The target, an HK97 gp10 family phage protein from Streptomycetaceae: MADTEFNARGVRIERFLRSVTRAGQVSIKDGRLQLLTSYGREIDSAPVQSVRASKPWFVDGDQAMATLNGTRYRLTLGQHDAAKPSSSGAASRFLDAVRSARDHVRKG

The starting design, a 63-residue minibinder: QRYFFFREGDSPERSRRKYRRLARLAARAARRGMSEEKLAEAYEYMYEYRYAYRRRYGTPLPQ

Computed backbone of the complex, before any changes:
């Protein structure tokens, strides 16, 4: 059982405003951020220090933007749960996890 | 709730409606004095939106 700094399933991942996967995964582990398909195949990955992640001011809810290796992705971290209140903080938790992982790597 | 993401499954009309709502939001923010840096976030997204629209429907998004 591996220690994981962040993991989210059911993530819609889009590249250049086109869908890559409807139910992929986002993982942060051992200083790396990974984007995965629903079956666990890697879509992209990068050292967390090189990842840019943000929530644009003009959107609501559980969506974030992440740039890995020069490719911009739109992540919808709670779209399958849009009708459920418990998913409202998923984008913030993701952004906090990226920030925290970057801070730990920098200290090391 | 604000939802301005382009979706390939939307009709051209719905896609245009989403874009116009975002454009109006950005215009209002500009009038209220939002910084150029923050406005650029919306303008860059709007540019990508127009590109995705043309790619999906074969015609430029009407201005």
């Amino acid at each position: 059982m591996a220690d994981t700094e962040f993991n989210a399933r059911g993530v819609r991942i889009e590249r250049f405003l086109r869908s890559v996967t409807r139910a992929g995964q986002v993982s942060i582990k051992d200083g790396r951020l990974q984007l995965l398909t629903s079956y666990g195949r890697e879509i992209d990955s990068a050292p967390v220090q090189s990842v840019r992640a943000s929530k644009p001011w003009f959107v609501d809810g559980d969506q974030a933007m992440a740039t890995l290796n020069g490719t911009r992705y739109r992540l919808t971290l709670g779209q399958h749960d849009a009708a459920k209140p418990s998913s409202s903080g998923a984008a913030s938790r993701f952004l906090d996890a990226v920030r925290s992982a970057r801070d730990h790597v920098r200290k090391g | 709730q604000r939802y301005f993401f382009f979706r390939e499954g939307d009709s051209p009309e719905r896609s245009r409606r989403k874009y116009r709502r975002l454009a109006r939001l950005a215009a209002r923010a500009a009038r209220r004095g939002m910084s150029e840096e923050k406005l650029a976030e919306a303008y860059e997204y709007m540019y990508e939106y127009r590109y995705a629209y043309r790619r999906r429907y074969g015609t430029p998004l009407p201005q």

The site combined two sets of target loop residues, Pro56, Trp57 and Phe58 in one and Phe16 and Leu17 in the other, with strand residues including Arg18, Gln63, Arg72 and Arg74. The binder met it with two helices and an N-terminal loop. Each design was made from the best one so far, the parent, and compared with it. All structures and binding effects here were computed, not measured.

The first swap was E48Y, and it lowered predicted affinity. Glu48, on the binder's second helix, had rested against the target's Leu17 and formed a salt bridge with Arg72. With tyrosine, the model could not place the binder reliably. The ring may have been too bulky for this spot, and the swap was dropped.

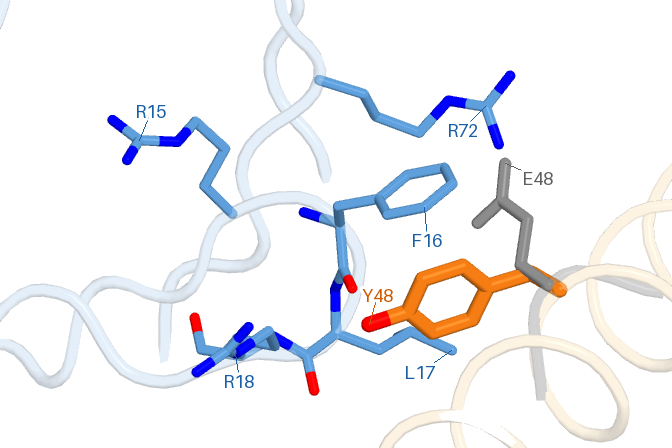
E48Y laid onto the parent's pose near the target's Phe16, Leu17 and Arg72, with the old side chain gray, the new one orange and the target's residues blue. Here and below, any dashes link polar atoms that lie close in one sampled model; the discussion ignores those that don't recur across predictions.

For M34F+A42I, predicted binding moved neither up nor down. Binder position 34, between the helices, still touched the target's Trp57, and position 42, on the second helix, still touched Trp57 and Phe58. The larger hydrophobic side chains found no new partners, while the binder's Arg2 and Phe4 lost contacts. The parent stayed.

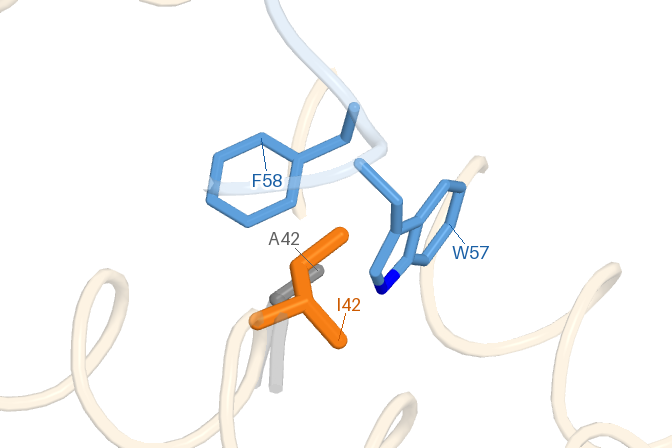
A42I beside the target's Trp57 and Phe58.

With E48Q in place, modelled binding stayed level, and the swap was not kept. Glutamine gave up the salt bridge to the target's Arg72 but lay against Phe16 as well as Leu17. Charge was apparently dispensable here, which suggests that tyrosine's problem had been its shape.

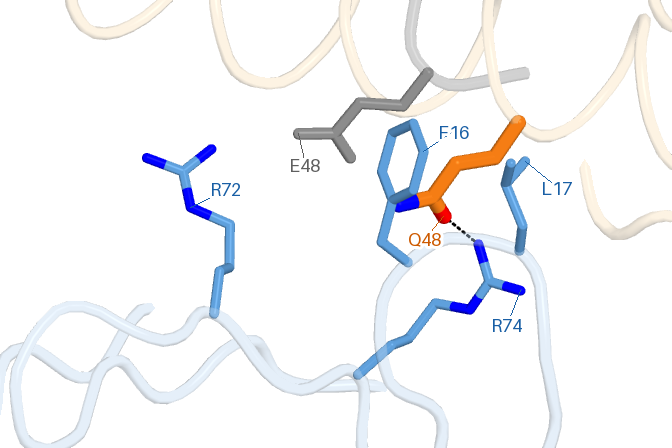
E48Q among the target's Phe16, Leu17, Arg72 and Arg74.

The model returned unaltered binding for R2F. Arg2, in the binder's N-terminal loop, had leaned on the target's Asp60 and hydrogen-bonded to it through its backbone. Phenylalanine only grazed Asp60, so that contact seemed to count for little. The parent was retained.

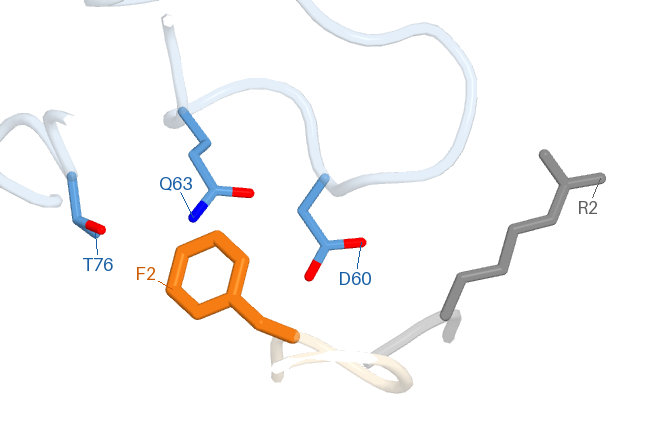
R2F, with the old binder laid onto the new pose, near the target's Asp60, Gln63 and Thr76.

The predicted effect of K38R, judged against the parent, was neutral. Like lysine, arginine at this second-helix position lay along the target's Trp57 and kept a backbone hydrogen bond to it. The pose shifted and the binder's Phe5 left the target's Gln63. Lys38 remained.

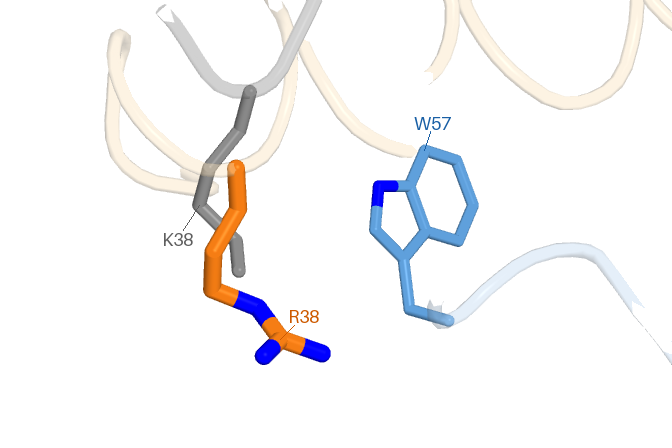
K38R next to the target's Trp57.

Q1A+E44W left predicted affinity about where it was. The binder's first residue had hardly reached the target anyway. On the second helix, Trp44 covered the target's Phe16 and Arg72, and the binder's Tyr47 also met Phe16. However, the binder's Lys38 stopped packing on Trp57 and Glu48 lost its salt bridge. Gains and losses may have cancelled, and neither swap was kept.

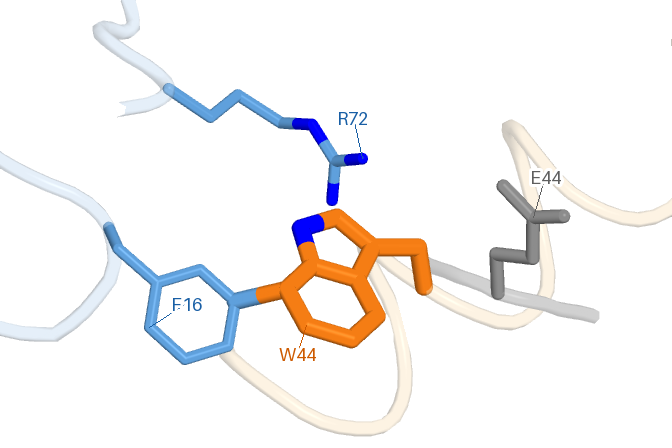
E44W with the target's Phe16 and Arg72.

For F5N+E41Q, the predicted direction was upward. In the binder's N-terminal loop, Phe5 had merely rested on the target's Gln63, whereas Asn5 hydrogen-bonded to both Gln63 and Arg74. On the second helix, Gln41 kept glutamate's contact with the target's Trp57 and added a hydrogen bond to its backbone. Amides can both donate and accept hydrogen bonds, which plausibly suited these partners, though neither swap was tested alone. This became the parent.

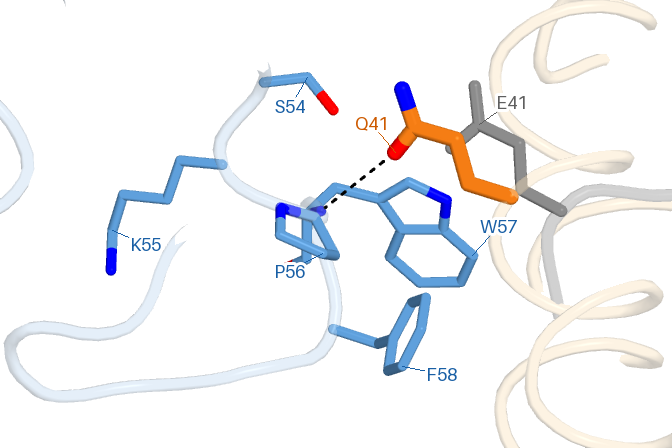
E41Q beside the target's Ser54 through Phe58.

With Y45M, computed binding fell. Tyr45, on the binder's second helix, had spanned the target's Leu17 and Phe58 while hydrogen-bonding to Arg74. Methionine has neither ring nor hydroxyl, and no dependable pose emerged. Tyrosine probably tied the two hydrophobic patches together, and it stayed.

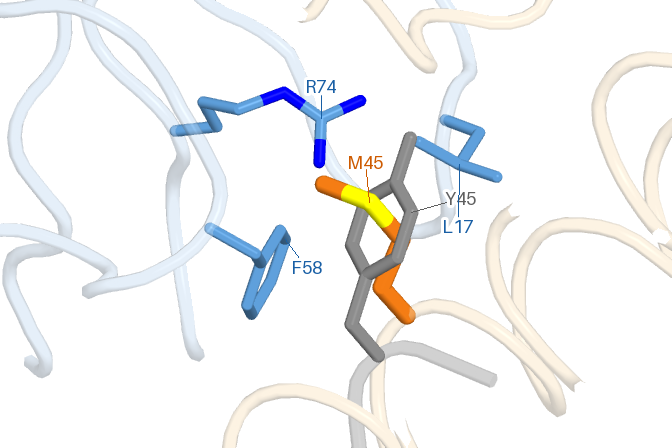
Y45M near the target's Leu17, Phe58 and Arg74.

The model reported impaired binding for Q41W. Tryptophan spread across new target surface, including Arg52, Pro56, Phe58 and Met65, but gave up glutamine's hold on Trp57. The binder's Ala29 and Lys38 lost Trp57 too. Broad contact elsewhere apparently could not replace the grip on that ring, so the swap was discarded.

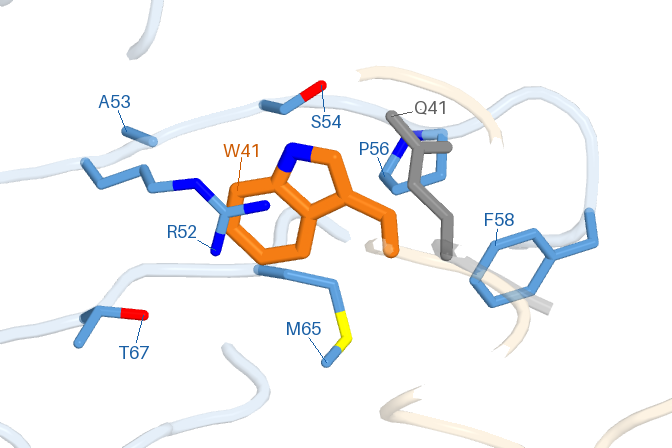
Q41W among target residues including Arg52, Pro56, Phe58 and Met65.

Against the parent, E48D was a predicted improvement. One carbon shorter than glutamate, aspartate kept the salt bridge to the target's Arg72 and touched both Phe16 and Leu17. It thus combined what glutamate and glutamine had each offered, perhaps by letting the helix sit closer. The binder's Glu44 meanwhile switched its salt bridge from the target's Arg72 to Arg52. Asp48 was carried forward.

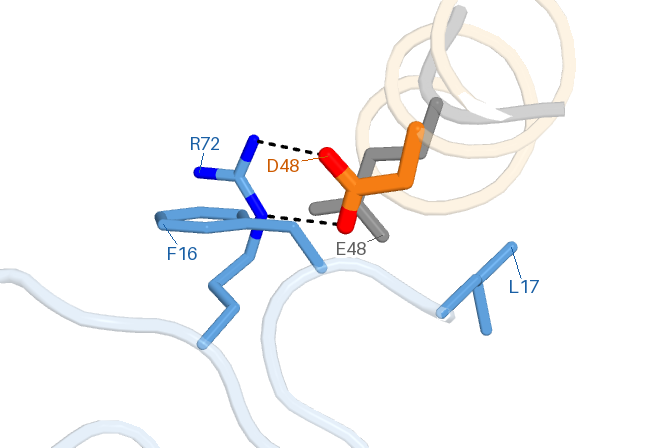
E48D with the target's Phe16, Leu17 and Arg72.

E44I raised predicted affinity and became the new parent. Isoleucine surrendered the salt bridge to the target's Arg52 but still lay against Arg72, and the binder's Arg55 gained a hydrogen bond to the backbone of the target's Phe16. Arginine has a greasy stem, which a compact hydrophobic residue may cover well without the rearrangements seen in the design carrying Trp44.

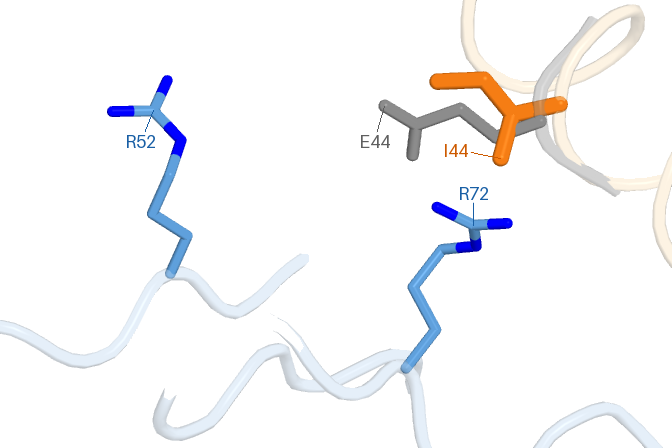
E44I near the target's Arg52 and Arg72.

For L25W+K38I, predicted binding headed sharply downward. Leu25, on the binder's first helix, had touched the target's Trp57, but tryptophan met Phe58 instead. Ile38 still touched Trp57 but lacked the backbone hydrogen bond. The binder's Ala29 and Met34 came off Trp57, and Gln41 lost its hydrogen bond there. Either swap could have opened this cradle, and new contacts from the binder's N-terminal loop did not compensate. Both were dropped.

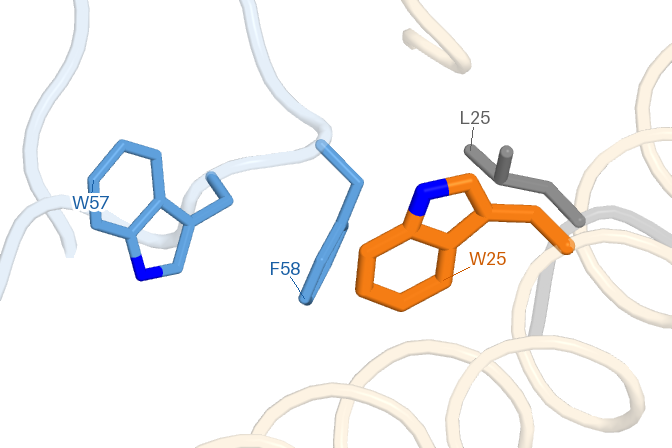
L25W beside the target's Trp57 and Phe58.

With A42Y+Y47E in place, modelled binding fell steeply. Locally, both second-helix swaps looked attractive: Tyr42 added a hydrogen bond to the target's Trp57, and Glu47 formed a salt bridge with Arg72, which tyrosine had only brushed. Yet the binder's Leu25 and Ala29 lost Trp57, and Phe6 lost its backbone hydrogen bond to the target's Arg74. Isoleucine had been tolerated at 42, but tyrosine may have crowded the cradle, although Glu47 cannot be cleared. Neither was kept.

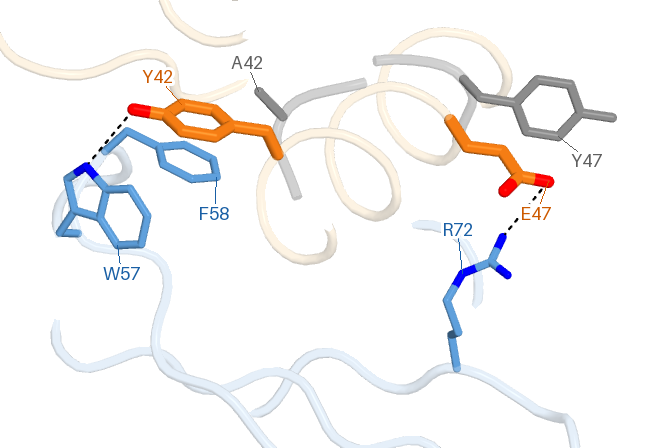
A42Y+Y47E with the target's Trp57, Phe58 and Arg72.

The model found essentially the same binding for R55Q. Arg55, late in the binder's second helix, had sat near the target's equally positive Arg18 while hydrogen-bonding to the backbone of Phe16. Glutamine stayed against Arg18 and removed both the like-charge pairing and the hydrogen bond, possibly an even trade. Arg55 remained.

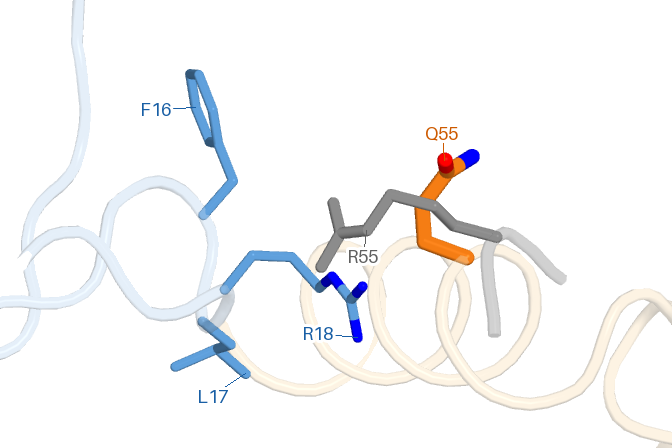
R55Q near the target's Phe16, Leu17 and Arg18.

The computed effect of L22F+R56L was an improvement, and both were adopted. On the binder's first helix, Phe22 took over leucine's contact with the target's Phe58, now ring against ring. On the second, Arg56 had found no lasting partner, but Leu56 settled on the target's Arg18. The binder's Ala52 joined it, and Glu8 formed a salt bridge with Arg18, while Tyr45 and Arg55 lost their hydrogen bonds. Removing a positive charge may have made Arg18 easier to approach, but the credit cannot be divided between the swaps.

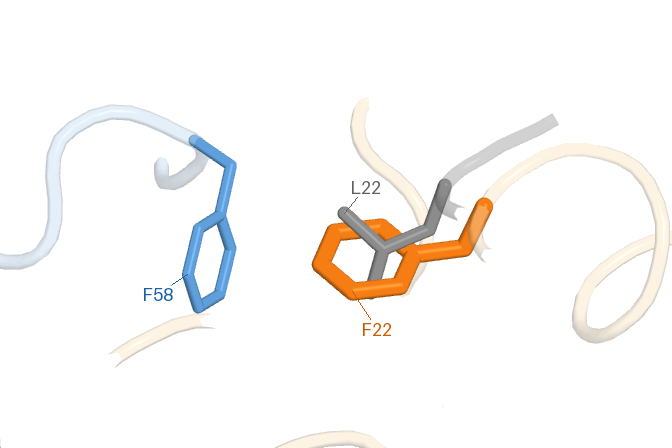
L22F beside the target's Phe58.

E8F+Y47H greatly lowered predicted affinity, and the model no longer settled on a pose. Phenylalanine in the binder's N-terminal loop removed Glu8's salt bridge to the target's Arg18, while histidine replaced a tyrosine that scarcely reached Arg72. The salt bridge is the obvious suspect, but both designs that altered Tyr47 fared much worse, so that residue may matter in ways its contacts do not show. The parent stood.

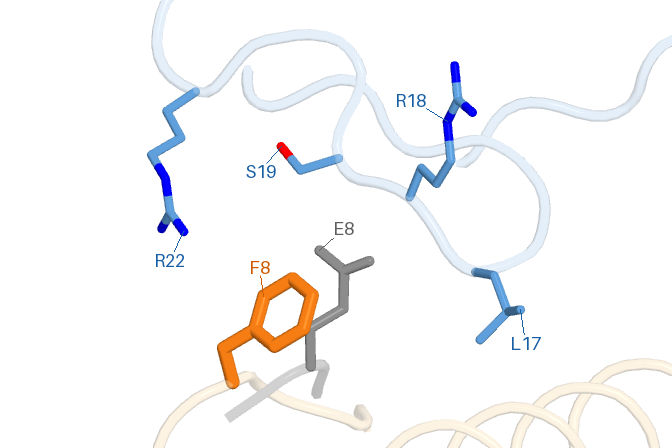
E8F near the target's Leu17, Arg18, Ser19 and Arg22.

The best design overall carried F5N+L22F+E41Q+E44I+E48D+R56L, and it had a confidently modelled interface and far better predicted binding than the start: QRYFNFREGDSPERSRRKYRRFARLAARAARRGMSEEKLAQAYIYMYDYRYAYRRLYGTPLPQ

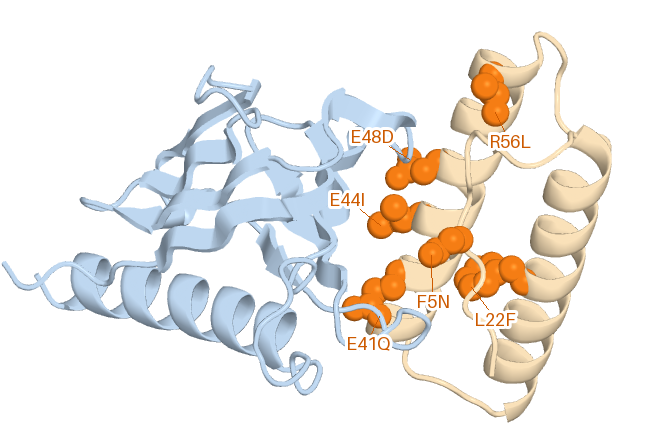
The final complex, with the target pale blue, the binder pale orange and side chains that differ from the start as orange spheres.

The predictions favor, above all, a snug hydrophobic cradle for the target's Trp57 and Phe58. Binder residues Leu25, Ala29, Met34 and Lys38 held the first ring, and Phe22, Ala42 and Tyr45 held the second. Tyr45 also reached Leu17, and its ring probably matters more than its hydrogen bond, which the final design lacked. Amides at binder positions 5 and 41 were favored as a pair, although their hydrogen bonds did not persist either, and Gln41 ended up against the target's Pro56.

Around the target's arginines, the predictions favor an acid paired with compact hydrophobic cover: the binder's Asp48 and Ile44 for Arg72, and its Glu8, Ala52 and Leu56 for Arg18. The backbone of the binder's Phe6 engaged Arg74, and its Tyr47 is safest left alone. They disfavor tyrosine at binder position 48, methionine at 45, and designs with large aromatics at 25, 41 or 42, all of which added contacts elsewhere while loosening the hold on the target's Trp57.